Scientist: How does a nanobody grip a surface where acidic side chains cluster beside exposed aromatic rings and lysines? That is the problem at this site on a Dictyostelium stress-response A/B barrel domain-containing protein.

The target is: MEESSNKSLEHIVFFMLKPFENDEMETIKKIIYEISLINGVVYCFFEKNLSERSKGYNYFLRIGLESENDLLVYQTHNSHTKLKKFLKNYEIDILILDFYIPKIYKHHPSTQNSKINKLVL

The starting nanobody is: QVQLVESGGGLVQAGGSLRLSCAASGSIISKHRMGWYRQAPGKQRELVAAIYANDLTIYADSVKGRFTISRDNAKNTVYLQMNSLKPGDTAVYYCNLKERSRDSIKKYWGQGTQVTVSS

Predicted complex (target, then binder):
């Protein structure tokens, strides 16, 4: 992989999940907040898929990362392990996407988009 | 016909301990999510602790480090060990079972057991 000052990594997981309730969603929100505090995580979203063309993938996790090394840091972090173990109780299937985007499109916590990150949960 | 029967509640002084039990019949608890909830007068029922089939445990922030959820699969019973009790822990405690399928959740509740913590 080539590191570039103009590119950062996106990590997306599409989930096919069994249904869950509000207190279970609150648990997810707390874990998502913890993940958003990991060094190298620019943003972290866990949201319902609004498309009727979802093929049953009803939720997704989207994580903006500053670099590929930050994916490894995230994947070994206790908050990631907790989220994975929690969601495994509901998991029917997953699909994972990792790809690079230009850094000029990545929002920062101190921008208007960082407020959107905090409101999505 | 799932039934959940709580026991072990009572009156205890602040700083004390209690152990709640929830005996289940009509469902194998090791296959499902079990939880303890509590409700104080005039307040909404809130999650206290949960244990999942894969042994993951979840706690409310207000009880972390003081309460421990566990289960005994041979007795089909879930427990809540409550240490360092505070007057704010006073509530009716309810056992909950969630049986989850691809498309639905079946929920069962016990009748509740009163815990009263005096200062």
């Amino acid at each position: 992989m080539e590191e570039s000052s103009n590119k950062s990594l996106e990590h997306i997981v599409f989930f096919m999940l069994k249904p869950f309730e509000n207190d279970e969603m609150e648990t997810i929100k707390k874990i998502i907040y913890e993940i958003s505090l990991i060094n190298g995580v620019v943003y972290c979203f866990f949201e319902k898929n609004l498309s009727e063309r979802s093929k049953g993938y009803n939720y997704f996790l989207r994580i903006g990362l500053e670099s590929e090394n930050d994916l490894l840091v995230y994947q070994t972090h206790n908050s990631h392990t907790k989220l994975k173990k929690f969601l495994k109780n509901y998991e029917i299937d997953i699909l994972i996407l990792d790809f690079y985007i230009p850094k000029i499109y990545k929002h920062h916590p101190s921008t208007q988009n960082s407020k959107i990150n905090k409101l999505v949960l | 016909q799932v039934q959940l029967v709580e026991s072990g509640g009572g009156l205890v002084q602040a700083g004390g301990s209690l152990r709640l039990s929830c005996a289940a019949s009509g469902s194998i608890i090791s296959k499902h999510r079990m939880g303890w909830y509590r409700q104080a007068p005039g307040k909404q029922r809130e999650l206290v602790a949960a244990i999942y089939a894969n042994d993951l445990t979840i706690y409310a922030d207000s009880v972390k480090g003081r309460f421990t959820i566990s289960r005994d699969n041979a007795k089909n019973t879930v427990y809540l060990q409550m240490n360092s009790l505070k007057p704010g822990d006073t509530a009716v405690y309810y056992c909950n079972l969630k049986e989850r399928s691809r498309d639905s959740i079946k929920k069962y509740w016990g009748q509740g057991t009163q815990v009263t913590v005096s200062s």

Colleague: The structures are computed, so every effect on binding is a prediction rather than a measurement. Numbering runs sequentially along each chain, not by an antibody scheme.

Scientist: In the binder's CDR3 loop, Ser104 grazes target Pro19. How does Ser104Gly compare with the starting design?

Colleague: It falls far short, with no reliable binding pose predicted. So slight a contact hardly explains that; glycine may make the loop too flexible.

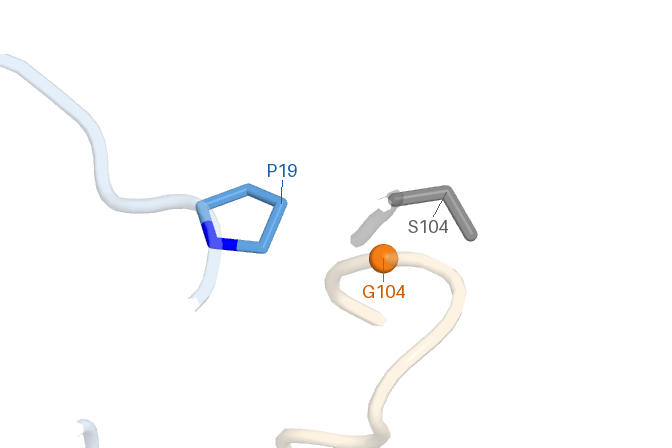
Ser104Gly near target Pro19, with the old side chain gray, the new residue orange and the target blue. The close-ups each come from a single predicted structure, whose polar contacts are dashed; only those that persist from model to model count as bonds in the text.

Scientist: Asn54 in CDR2 rests against target Lys85, hydrogen-bonding to its backbone and to target Asn89. Is Asn54Asp neutral?

Colleague: No, it is predicted to be very detrimental, leaving no credible complex. Aspartate has a similar shape but lacks the amide's hydrogen-bond donor, which the target backbone probably needs.

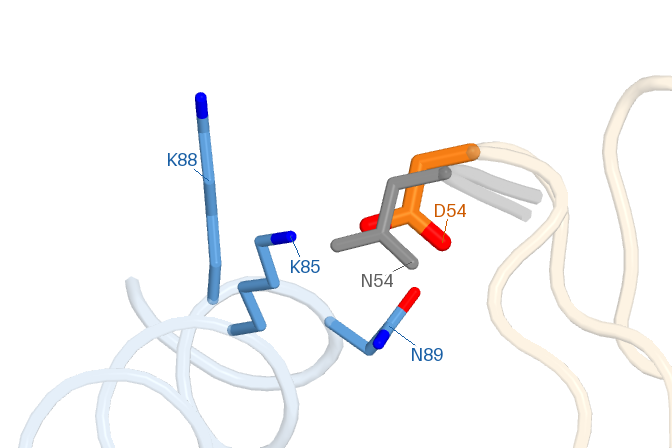
Asn54Asp with target Lys85, Lys88 and Asn89.

Scientist: Ile58 in CDR2 lies against target Thr27 and Phe86. Does Ile58Val improve the binder?

Colleague: It appears not; predicted binding hardly changes. Valine reaches both residues, suggesting that the extra carbon adds little. Isoleucine stays.

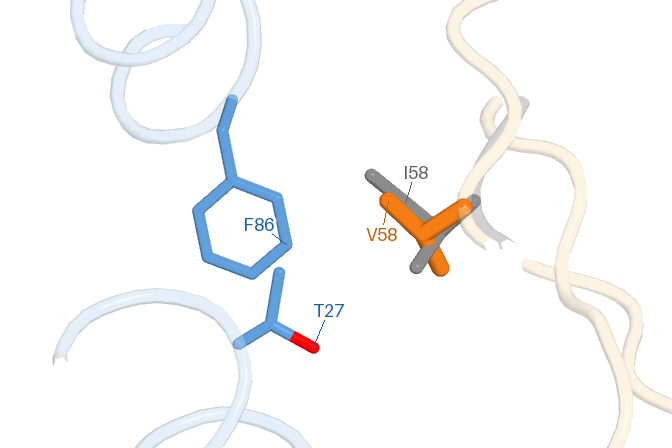
Ile58Val with target Thr27 and Phe86.

Scientist: Arg102 in CDR3 leans on target Ile92. Which way, if any, would Arg102Phe move binding?

Colleague: Sharply downward in the prediction, with no dependable pose. The contact doesn't explain this, since phenylalanine could also lie against isoleucine. Arginine's charge or flexibility may matter.

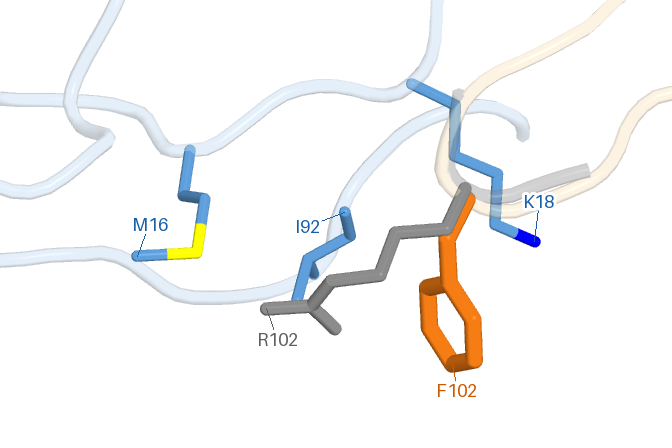
Arg102Phe with target Met16, Lys18 and Ile92.

Scientist: Arg100 in CDR3 touches target Lys18 and Tyr90, hydrogen-bonds to the Pro19 backbone and forms a salt bridge with Glu24. Is Arg100Tyr predicted to bind better?

Colleague: Yes, and it becomes the working design. Tyrosine hydrogen-bonds to target Glu24 and Tyr90 and packs against the latter, while binder Asn54 gains a backbone hydrogen bond to target Lys85. A ring with a hydroxyl may suit this junction of acidic and aromatic surfaces.

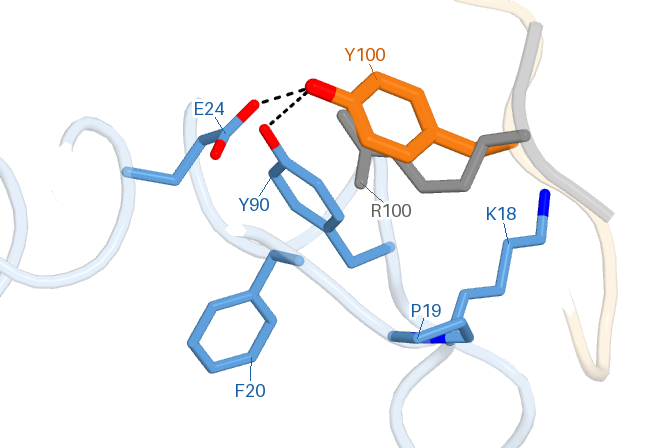
Arg100Tyr with target Lys18, Pro19, Glu24 and Tyr90.

Scientist: Leu56 in CDR2 sits against target Lys85 and Phe86. How does Leu56Met compare with the working design?

Colleague: Its predicted affinity falls short. Methionine meets target Ile31, Lys82 and Phe86 but leaves Lys85, and binder Asn54 loses its new backbone bond. The unbranched chain may seat this loop less well.

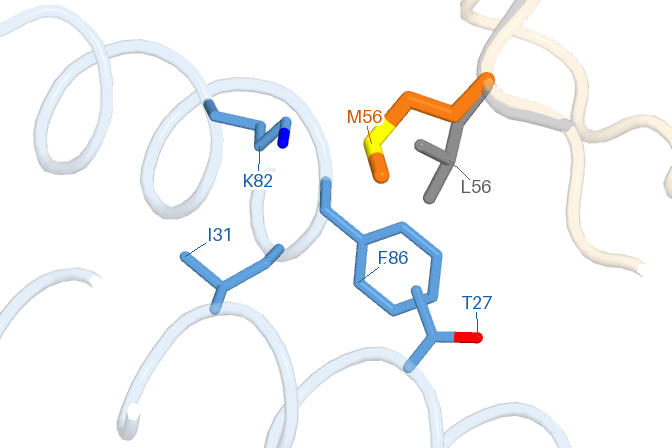
Leu56Met with target Ile31, Lys82 and Phe86.

Scientist: Ile105 in CDR3 covers target Pro19, Phe20 and Glu21. Is Ile105Glu a neutral change?

Colleague: No, modelled binding is far worse, with no convincing pose. The substitution probably sacrifices nonpolar packing while bringing a negative charge up to target Glu21.

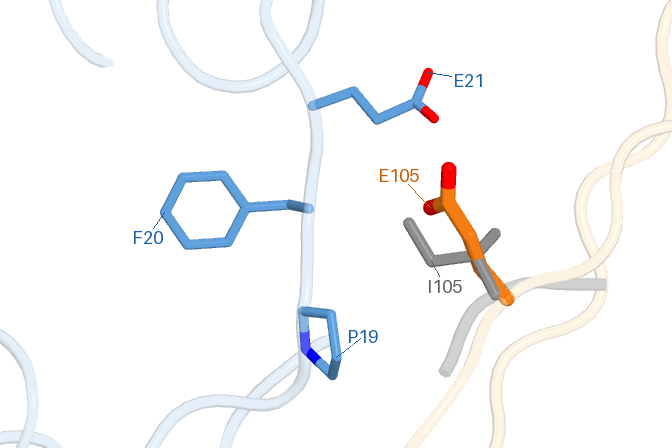
Ile105Glu with target Pro19, Phe20 and Glu21.

Scientist: Binder Leu56 and Ile58 together cover target Thr27, Lys85 and Phe86, while Lys107 in CDR3 pairs with target Glu21. Does combining Leu56Gly, Ile58Ser and Lys107Arg help?

Colleague: It appears not; predicted binding worsens greatly, and no trustworthy complex emerges. Stripping the packing from target Phe86 is a plausible cause, but this step isolates none of the substitutions.

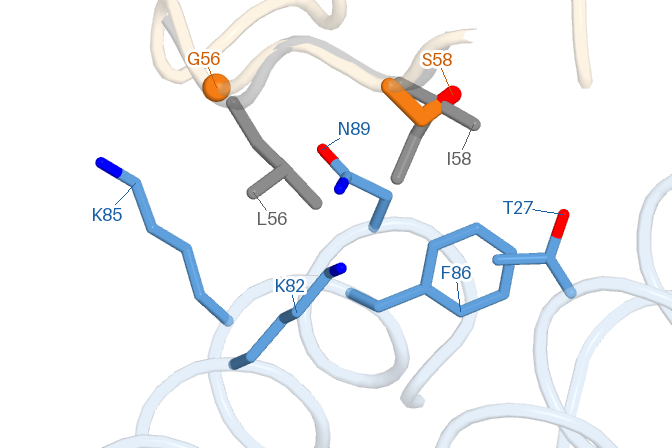
Leu56Gly and Ile58Ser with target Thr27, Lys85 and Phe86.

Scientist: Back to binder Asn54, hydrogen-bonded to target Lys85 and Asn89. In what direction would Asn54Leu move binding?

Colleague: Far downward, with no reliable pose predicted. Leucine's side chain cannot hydrogen-bond at all. Together with the aspartate result, that suggests the amide itself matters.

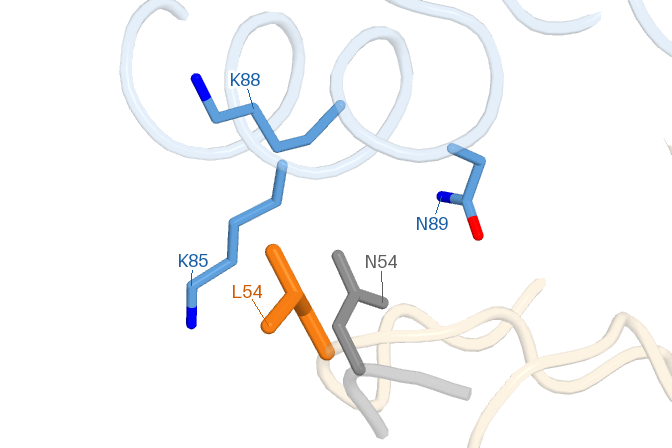
Asn54Leu with target Lys85, Lys88 and Asn89.

Scientist: Ser101 in CDR3 only brushes target Lys18 and Pro19. Is Ser101Lys predicted to be the better binder?

Colleague: No, it is predicted to be comparable, so serine stays. Lysine remains just as peripheral, which may be why. Elsewhere, binder Tyr100 gains packing against target Glu24, and binder Asn54 loses its bond to target Asn89.

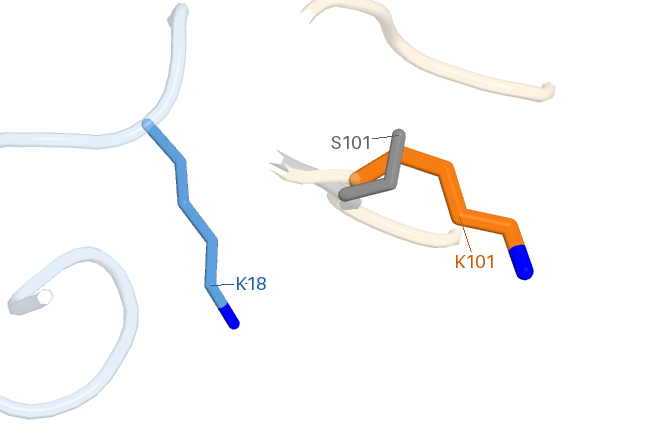
Ser101Lys with target Lys18.

Scientist: Arg33 in CDR1 forms salt bridges with target Asp23 and Glu24. How does Arg33Pro measure up?

Colleague: It falls far below the working design, without a credible modelled pose. Proline removes the charge facing those acids and may also distort the backbone.

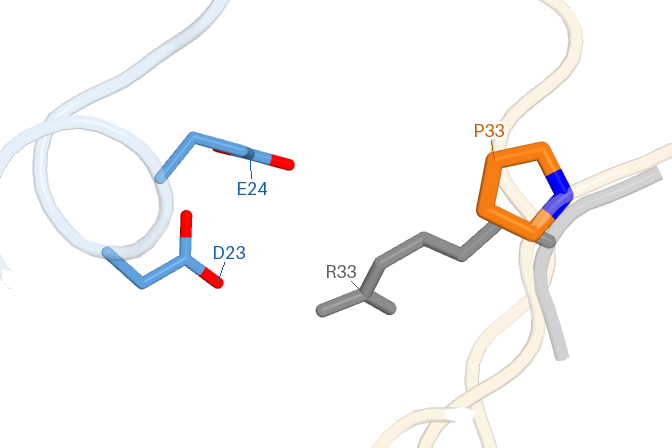
Arg33Pro with target Asp23 and Glu24.

Scientist: Tyr52 in CDR2 lies against target Phe86, Asn89 and Tyr90, hydrogen-bonding to the last. Is Tyr52Glu neutral for binding?

Colleague: No, it is predicted to be highly beneficial, and it is carried forward. Glutamate keeps the same contacts, so they don't explain the gain. It may accept a better hydrogen bond from target Tyr90, or suit the lysine-rich helix nearby.

There are also shifts around it. Binder Arg33 gives up its salt bridge with target Asp23 and packs against Glu24. The backbone bond of binder Asn54 moves from target Lys85 to Asn89, and binder Tyr100 loses its bond to target Tyr90.

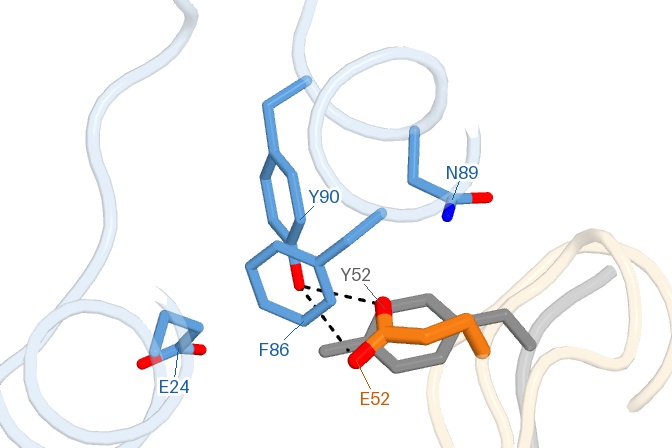
Tyr52Glu with target Phe86, Asn89 and Tyr90.

Scientist: Lys98 in CDR3 makes salt bridges with target Glu21, Asp23 and Glu24. Is the binder improved by Lys98Ile?

Colleague: It appears not; predicted binding is much worse, with no dependable pose. Isoleucine presumably leaves those clustered acids without a central countercharge.

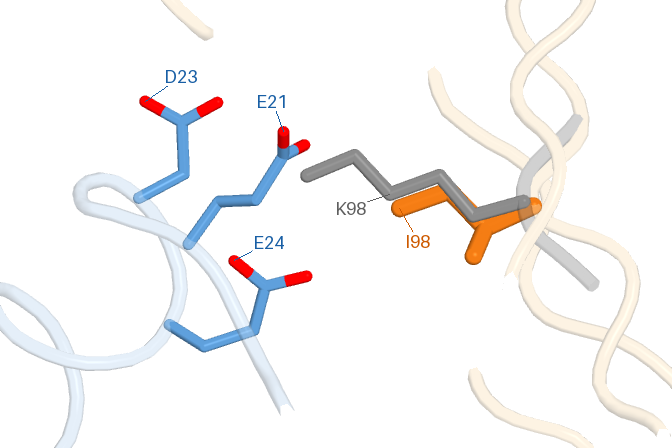
Lys98Ile with target Glu21, Asp23 and Glu24.

Scientist: Binder Leu56 now touches target Lys82, Lys85 and Phe86, and Ile58 meets target Thr27 and Phe86. Binder Tyr100 contacts target Phe20, Glu24 and Tyr90, hydrogen-bonding to Glu24. Is the combination of Leu56Phe, Ile58Val and Tyr100Thr predicted to bind better?

Colleague: Yes, and all three enter the working design. Phenylalanine keeps leucine's partners, valine just grazes target Thr27, and threonine rests against target Lys18 and Pro19. Binder Lys98 loses its bridge to target Asp23 but gains packing against Glu24. The larger ring may cover the helix better, though no single substitution can take the credit.

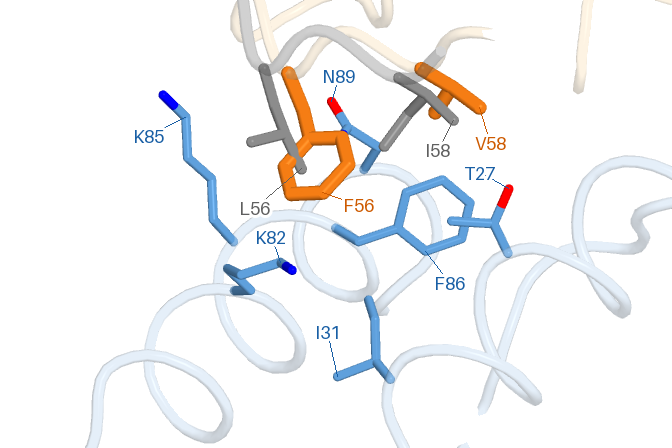
Leu56Phe and Ile58Val with target Thr27, Lys82, Lys85 and Phe86.

Scientist: With binder Thr100 against target Lys18 and Pro19, which way would Thr100Asn move binding?

Colleague: Predicted binding stays about level, and threonine remains. Asparagine trades that packing for a hydrogen bond to the target's Pro19 backbone, perhaps an even exchange. Binder Lys98 also loses its packing against target Glu24.

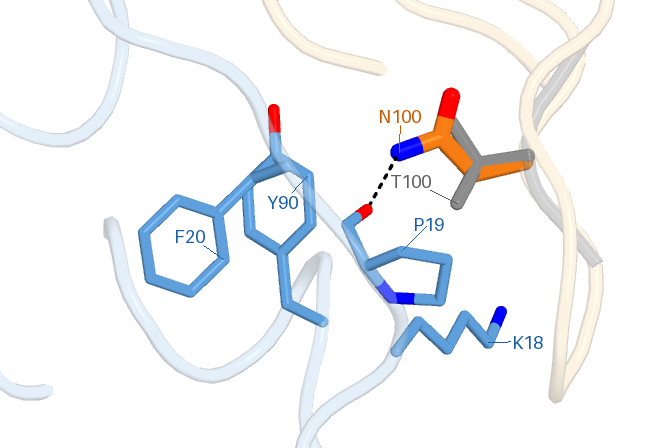
Thr100Asn with target Lys18, Pro19, Phe20 and Tyr90.

Scientist: Binder Arg33 pairs with target Glu24, Asn54 bonds to target Lys85 and Asn89, and Thr100 touches target Lys18 and Pro19. How does a variant with Arg33Asp, Asn54Gln and Thr100Tyr compare?

Colleague: It falls far short in the prediction, with no convincing complex. Aspartate probably repels the target's acids, and glutamine may carry the amide too far out, but these effects cannot be separated.

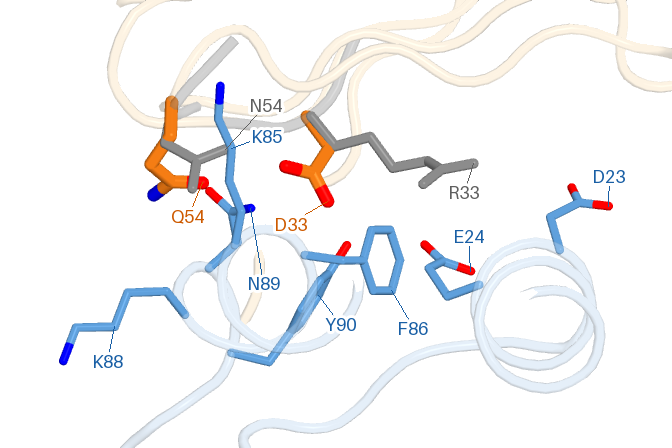
Arg33Asp and Asn54Gln with target Asp23, Glu24, Lys85 and Asn89.

Scientist: Binder Glu52 contacts target Phe86 and Asn89 and bonds to Tyr90. Val58 skims target Thr27, and Ser101 skims target Lys18 and Pro19. Are Glu52Leu, Val58Gln and Ser101Glu neutral together?

Colleague: No, they are predicted to be detrimental. Leucine keeps the packing but loses the hydrogen bond. Glutamine bonds to target Thr27 and the Asp23 backbone and touches Phe86, while binder Glu101 stays peripheral. Losing the carboxylate at 52 may outweigh those gains, although any of the three could contribute.

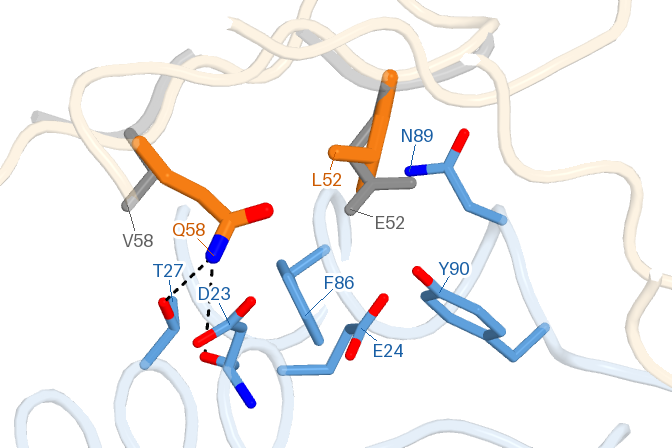
Glu52Leu and Val58Gln with target Asp23, Thr27, Phe86 and Tyr90.

Scientist: Binder Thr100 still rests on target Lys18 and Pro19. Is Thr100Gln predicted to bind better?

Colleague: No, it is predicted to be comparable, so threonine stays. Glutamine touches target Lys18 and Tyr90 and bonds to the Pro19 backbone, while binder Lys98 loses its packing against target Glu24. This position seems to accept several neutral polar side chains.

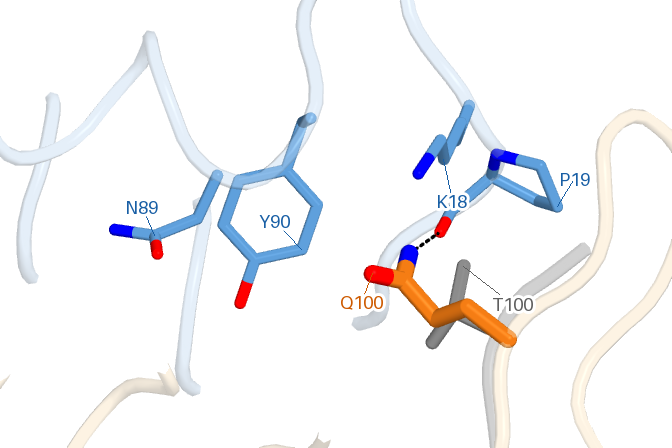
Thr100Gln with target Lys18, Pro19 and Tyr90.

Scientist: Which design comes out best overall?

Colleague: The one carrying Tyr52Glu, Leu56Phe, Ile58Val and Arg100Thr relative to the start. It is predicted to bind far better, with a confidently modelled interface.

Its sequence is: QVQLVESGGGLVQAGGSLRLSCAASGSIISKHRMGWYRQAPGKQRELVAAIEANDFTVYADSVKGRFTISRDNAKNTVYLQMNSLKPGDTAVYYCNLKETSRDSIKKYWGQGTQVTVSS

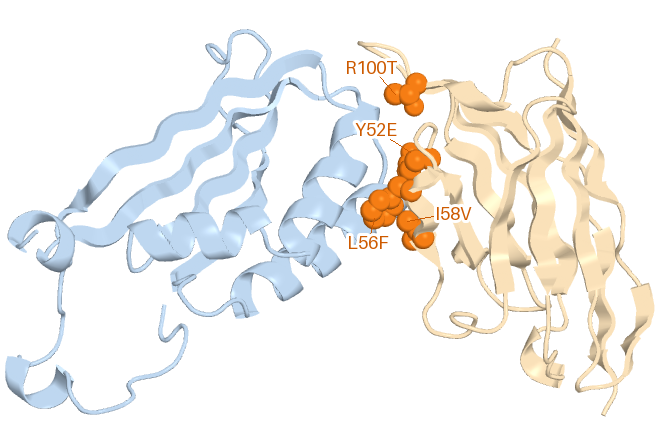
The whole final complex, with the target pale blue, the binder pale orange and side chains that differ from the start as orange spheres.

Scientist: What does this target want from a binder, then?

Colleague: The predictions favor positive side chains facing target Glu21 and Glu24, namely binder Arg33 and Lys98, joined by Lys107. Along the target helix from Lys82 to Tyr90, they favor glutamate at binder position 52, asparagine at 54 and a bulky hydrophobe such as phenylalanine or leucine at 56. In CDR3, they favor keeping nonpolar Ile105 over the target loop, along with Arg102 and Ser104.

There is more latitude at binder position 58 for isoleucine or valine, at 100 for threonine, asparagine or glutamine, and at 101 for serine or lysine. The predictions argue against removing the positive charges at 33 and 98, placing acids opposite the acidic cluster, replacing the amide at 54, or stripping the packing around target Phe86.